Target, probable serine/threonine-protein kinase 2 of Autographa californica nuclear polyhedrosis virus: MKPEQLVYLNPRQHRIYIASPLNEYMLSDYLKQRNLQTFAKTNIKVPADFGFYISKFVDLVSAVKAIHSVNIVHHNINPEDIFMTGPDFDLYVGGMFGSLYKTFIKNNPQNITLYAAPEQIKKVYTPKNDMYSLGIVLFELIMPFKTALERETTLTNFRNNVQQMPASLSQGHPKLTEIVCKLIQHDYSQRPDAEWLLKEMEQLLLEYTTCSKKL

Starting minibinder, 91 residues: MRRYVMDLNEDPDDKVTDEIFKQMYETLKKLADDLGMLVLPPENPDAMKVIDEADDDISDDEDDQKIVDVMIKFLPPGEEVKKKVYKISPN

Structure prediction before any mutation:
């Protein structure tokens, strides 16, 4: 497999060097373009079906499962730290070095993003923080926002536990809706772990891909 | 190519030891394949040569670029080095 990042840890000066492809772009930029195309009706190429978005989410969950398996919590999963590159939109997770610093050196206050779990505001740090963030990312992958204000309001309302699932999602895609709801539960002990989520999303991907091919 | 340099000792209250730094390396090495990273050995001769020739006051962009140039040599020969410009992630 072709690497997306080069990493060197300078042992004498305790410095970390990271190099990544210039042609990569953030998932946040991809989603902004997707939203513009959805609501502007342009002819720009955007993958249209949930199979693509579910497949990218599977890749993200697999990365998070790996991170959790070595007892690291990312703490800052958001589309600005998720990167895509190449013609197949290969996905990788950045932002790992803040997580390593927090794990091995000291737990520092971090900027709270719209993807941070409610308990992170109260400085409660668990792997379940990442599961909440994954739930918000999944929601954004499958539900385009018309404006930046709508996005900010919706994600803030999820964290404040006052956001209803859109009827189009809950009626059209009840299994996806159920998974999002499990991930964003305010009681973090009730959120599933990354292993469960990966298995569920892989099964769901098969269902979306198989139905698509029955034409 | 973008580069990002994180100096773990910039805060004088931080107590980064060689053992902590080694643990970070071992953790990144375990994650490398799953996260699409190529993690260079810390004792890489070319990188150590750049480090040995630099002054202890290294905040020079030229010295940082020499390290990145060594890192690029670890890409598989041919296509990736000549067709990609890597950039450092902003973390």
């Amino acid at each position: 497999m072709k690497p997306e990042q080069l990493v060197y840890l300078n042992p004498r000066q305790h410095r970390i060097y990271i190099a990544s492809p210039l042609n990569e772009y953030m998932l946040s930029d991809y989603l902004k373009q997707r939203n513009l195309q959805t609501f502007a009706k342009t002819n720009i190429k955007v993958p249209a079906d949930f199979g693509f978005y579910i497949s990218k989410f599977v890749d993200l969950v697999s990365a998070v499962k790996a991170i959790h398996s070595v007892n690291i919590v990312h703490h800052n999963i958001n589309p600005e730290d998720i990167f895509m590159t190449g013609p197949d939109f290969d996905l990788y997770v950045g932002g790992m070095f803040g997580s390593l610093y927090k794990t091995f050196i000291k737990n520092n206050p971090q900027n709270i993003t719209l993807y941070a779990a409610p308990e992170q505001i109260k400085k409660v740090y668990t792997p379940k923080n990442d599961m909440y963030s994954l739930g918000i990312v999944l929601f954004e992958l499958i539900m385009p926002f018309k404006t930046a204000l709508e996005r900010e309001t919706t994600l803030t309302n999820f964290r404040n536990n006052v956001q209803q699932m859109p009827a189009s999602l809950s009626q059209g895609h009840p299994k996806l809706t159920e998974i999002v709801c499990k991930l964003i539960q305010h009681d973090y002990s009730q959120r599933p772990d990354a292993e469960w989520l990966l298995k569920e999303m892989e099964q769901l991907l098969l269902e979306y891909t198989t139905c698509s091919k029955k034409l | 190519m973008r580069r990002y340099v994180m100096d773990l000792n910039e805060d004088p209250d931080d107590k980064v030891t060689d053992e902590i730094f080694k643990q970070m390396y071992e953790t990144l090495k375990k994650l490398a394949d799953d996260l699409g990273m190529l993690v260079l050995p810390p004792e890489n001769p070319d990188a150590m040569k750049v480090i040995d020739e630099a002054d202890d006051d290294i905040s020079d962009d030229e010295d940082d670029q020499k390290i990145v140039d060594v890192m690029i040599k670890f890409l598989p020969p041919g296509e990736e080095v000549k067709k990609k410009v890597y950039k450092i992630s902003p973390n």

The site spans the target's N-terminal strands and turn, roughly Q5 to S20, and a largely hydrophobic helical surface including V70, F97, L100, F104 and I105. Every structure and outcome here is computed, with nothing measured in a lab.

## Step 1: L75V

Q: Binder loop residue L75 rests against target L6. How does L75V look for binding?

A: Very poor; predicted binding deteriorates sharply. The binder can no longer be placed reliably, so there are no contacts to interpret. The shorter, β-branched valine may fit the interface or the binder's own fold badly. L75 stays.

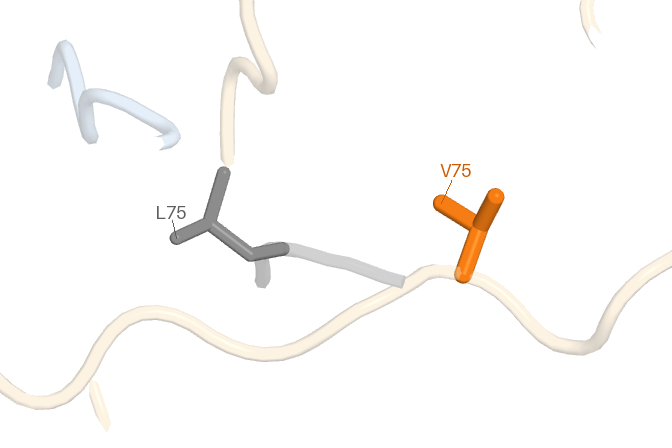
L75V, with the old binder overlaid on the new pose; close-ups show old side chains in gray, new ones in orange and any target residues in blue. Each close-up shows one of several predicted models, with close polar atoms joined by dashes; the discussion ignores those that don't recur across predictions.

## Step 2: K87R

Q: Binder loop residue K87 grazes target L22. Could K87R give a tighter hold?

A: No, the predicted hold stays similar. Arginine lies against target L22 and forms a backbone hydrogen bond with S20, but binder D11 loses its salt bridge to target K106, perhaps offsetting this. K87 stays.

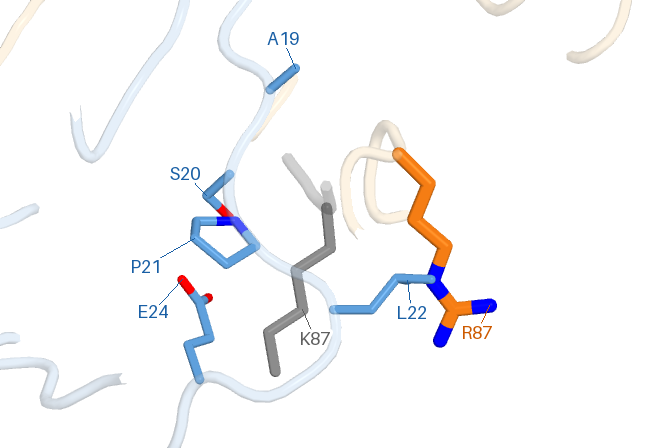
K87R beside target A19, S20, P21, L22 and E24.

## Step 3: K87S

Q: Does K87S, shortening that same lysine near target L22, raise, lower or preserve binding?

A: It preserves predicted binding. The pose shifts, and serine brushes target I16. Position 87 apparently needs neither length nor charge. The mutation is not kept.

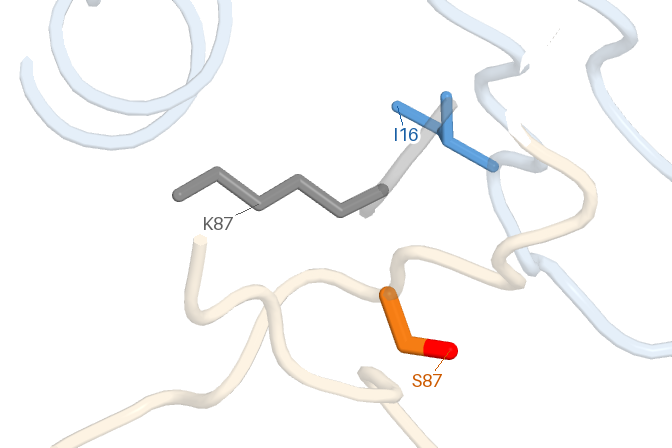
K87S near target I16, with the old binder overlaid on the new pose.

## Step 4: D63L

Q: D63, in the binder's third helix, has no lasting target contact. Is D63L a gain or a loss for binding?

A: A predicted gain, making this the current lead. Leucine only skims target Q13, but nearby binder D60 gains a salt bridge to target R15. Removing one charge from this acidic stretch may help it settle against the target.

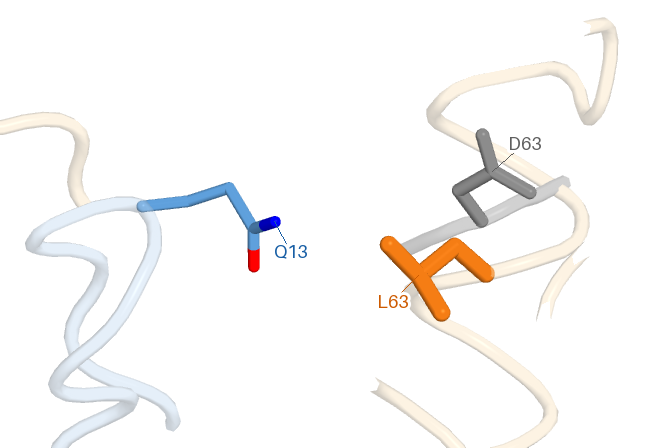
D63L beside target Q13.

## Step 5: P42I

Q: Binder loop residue P42 touches target P11 and hydrogen-bonds through its backbone to target Y8. How does P42I look?

A: Poor; modelled binding deteriorates. Isoleucine keeps both interactions, so they do not explain the drop. Proline's ring may help hold the loop in shape. P42 stays.

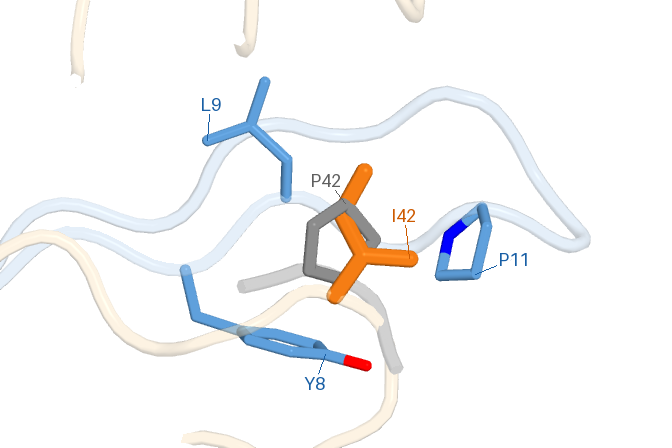
P42I with target Y8, L9 and P11.

## Step 6: L40D

Q: Binder loop residue L40 pairs its backbone with target V7 and leans on Y8. Could L40D tighten the hold?

A: No, the computed hold is much the same. Aspartate keeps both contacts, suggesting that the backbone matters more here than a hydrophobic side chain. The current lead stands.

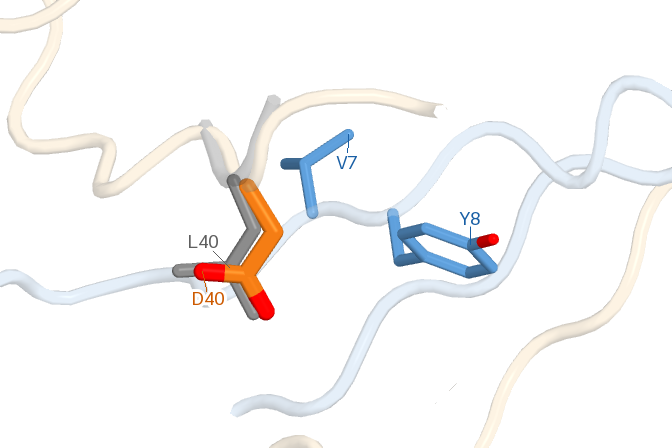
L40D with target V7 and Y8.

## Step 7: M37I

Q: M37, in the binder's second strand, sits against target V7. Does M37I raise, lower or preserve binding?

A: It is predicted to preserve it. Isoleucine also meets target V7, so either hydrophobic side chain seems adequate. M37 stays.

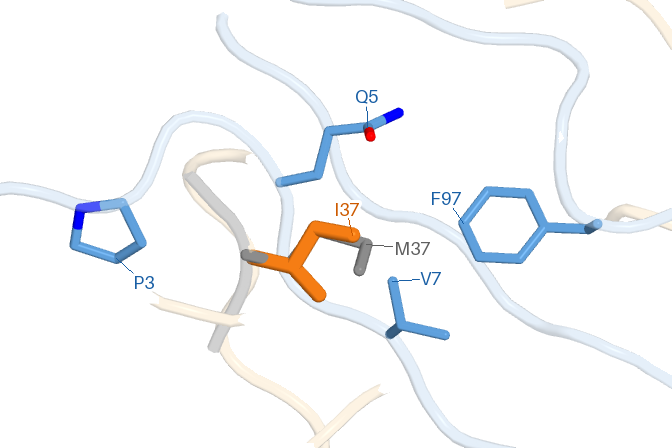
M37I with target P3, Q5, V7 and F97.

## Step 8: V81T

Q: Binder loop residue V81 contacts target A19. Would you call V81T a gain or a loss?

A: Seemingly neither; the prediction is a wash. Threonine, similar in shape but polar, makes no persistent target contact, so the original one probably contributes little. V81 stays.

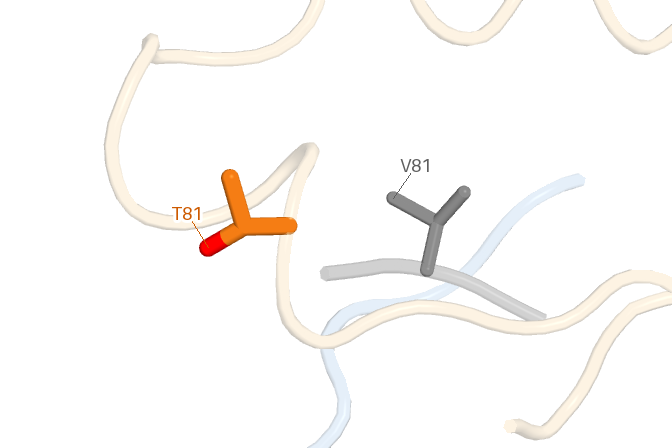
V81T, with the old binder overlaid on the new pose.

## Step 9: E43F and E80Y

Q: In the binder's loops, E43 grazes target P11, while E80 touches target L22 and pairs with its backbone. How do E43F and E80Y look together?

A: Unremarkable, with predicted binding unchanged. F43 meets target P11 and R12 and makes a backbone hydrogen bond to Y8, while binder Y80 lies against target S20 and P21. The pose shifts and binder D18 loses its hydrogen bond to target H14, so gains and losses may cancel. Neither mutation is kept.

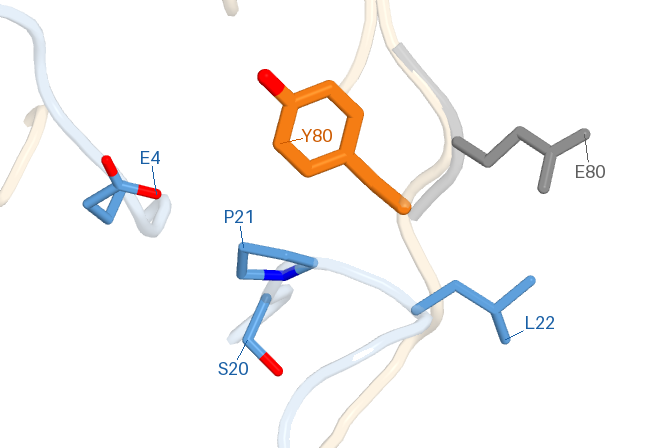
E80Y with target E4, S20, P21 and L22.

## Step 10: L38F and A47F

Q: Binder strand residue L38 touches target P3 and L6 and pairs with the backbones of Q5 and V7. A47, in the binder's second helix, touches target Y8. Could L38F with A47F give a tighter hold?

A: No, the expected hold stays similar. F38 retains the backbone pairing and the contact with target L6, and F47 still meets target Y8. The rings find no new partners, which may be why they add nothing together. Neither is kept.

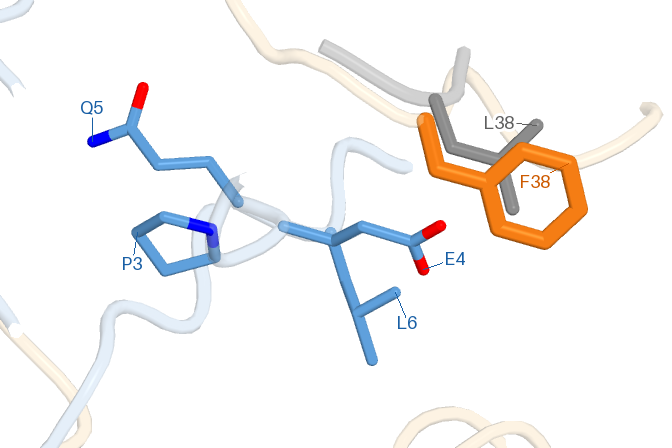
L38F with target P3, E4, Q5 and L6.

## Step 11: R3F

Q: R3, in the binder's first strand, has no stable partner on the target. Does R3F raise, lower or preserve binding?

A: It raises predicted binding and joins D63L in the current lead. Phenylalanine rests on target A19, and neighbouring binder R2 now reaches target L22. The ring probably covers alanine's nonpolar surface better than a charged chain can, reinforcing the paired strands.

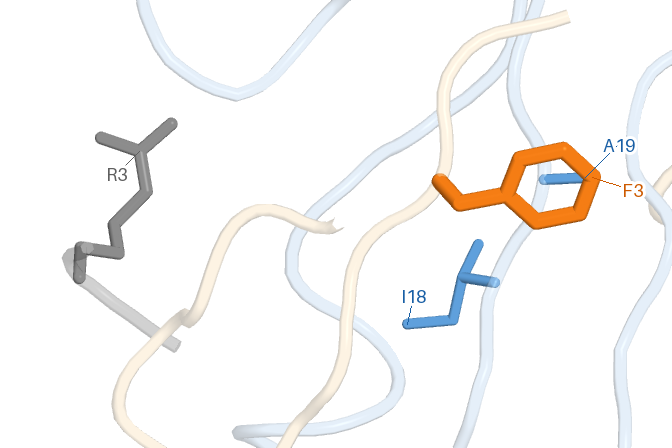
R3F with target I18 and A19, the old binder overlaid on the new pose.

## Step 12: D14V

Q: Binder loop residue D14 hydrogen-bonds to target Y101, touches I105 and forms a salt bridge with K106. Is D14V a gain or a loss?

A: A wash, as modelled. Valine gives up the polar bonds and lies against target I105 and K106, plausibly an even trade for nonpolar contact. The current lead is unchanged.

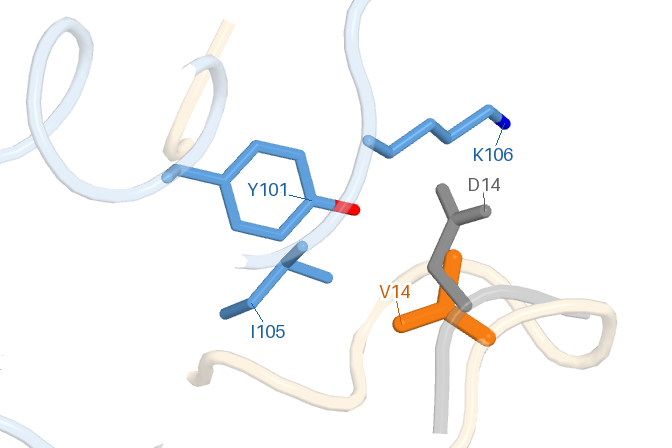
D14V with target Y101, I105 and K106.

## Step 13: A47Q and I51L

Q: In the binder's second helix, A47 touches target Y8, and I51 touches target Y8, N10 and R12. How does A47Q with I51L look?

A: Unremarkable; computed binding holds steady. Q47 stays on target Y8, while L51 contacts target R12 and makes a backbone hydrogen bond to it. Binder D55 gains a salt bridge to that arginine, but binder P42 loses its hydrogen bond to target Y8, possibly balancing the gain. The pair is not kept.

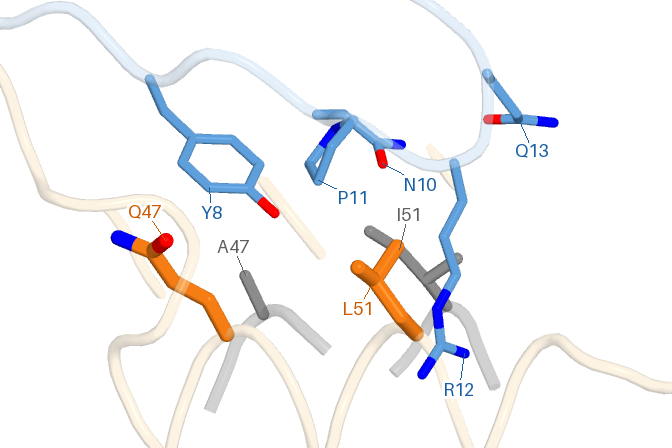
I51L and A47Q with target Y8, N10, P11, R12 and Q13.

## Step 14: D14V and I51L

Q: Binder D14 still engages target Y101, I105 and K106, and binder I51 meets target Y8, N10 and R12. Could D14V with I51L tighten the hold?

A: Yes, the predicted hold is slightly tighter, and both enter the current lead. V14 contacts target I105 and K106, and L51 contacts target N10 and R12. Binder L8 and M24 also reach target I105, but they do so with D14V alone too, so that does not explain the edge. The small benefit may depend on the combination.

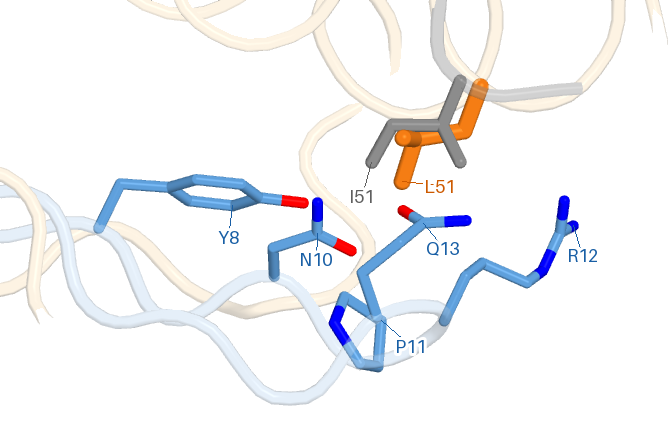
I51L with target Y8, N10, P11, R12 and Q13.

## Step 15: A47W

Q: Binder helix residue A47 presents a methyl group to target Y8. Does A47W raise, lower or preserve binding?

A: It preserves modelled binding. Tryptophan meets only target Y8, as phenylalanine and glutamine do, suggesting that this position has room for bulk but little use for it. A47 stays.

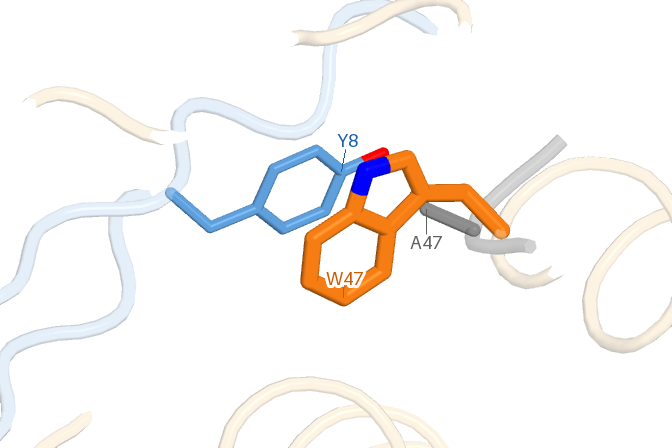
A47W beside target Y8.

## The resulting design

The best design carries R3F, D14V, I51L and D63L, and its predicted binding is far better than the starting design's.

Final sequence: MRFYVMDLNEDPDVKVTDEIFKQMYETLKKLADDLGMLVLPPENPDAMKVLDEADDDISDDELDQKIVDVMIKFLPPGEEVKKKVYKISPN

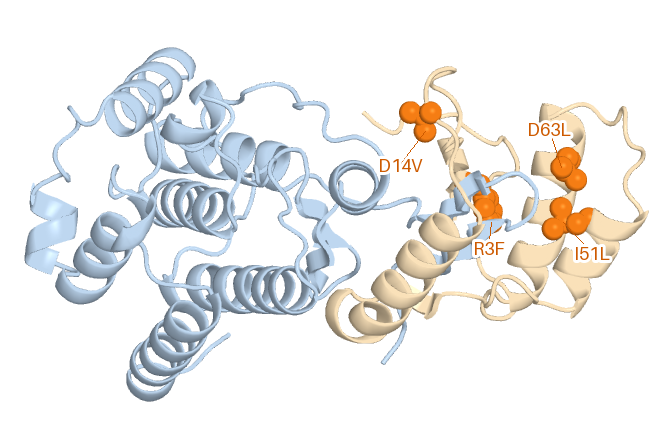
The final complex, with the target pale blue, the binder pale orange and side chains that differ from the start as orange spheres.

## What this target wants

The predictions favor a binder that pairs its backbone with both target strands: binder positions 2 to 8 along target H14 to S20, and 36 to 40 along target E4 to V7. Binder I20, M24, L28, L31 and L35 supply hydrophobic side chains for the target's helical surface, and binder F21 covers the turn around target P11. Acidic binder residues meet the target's arginines, with D52 at R12 and D7, D60 and D64 at R15. Most of these contacts are seen in the model but untested by mutation.

Among the variants, the predictions favor phenylalanine at binder position 3, leucine at 63 and, slightly, valine at 14 together with leucine at 51. They are largely indifferent to the changes tried at 37, 38, 40, 43, 47, 80, 81 and 87, including added aromatic bulk. They favor keeping proline at 42 and leucine at 75, avoiding P42I and, above all, L75V.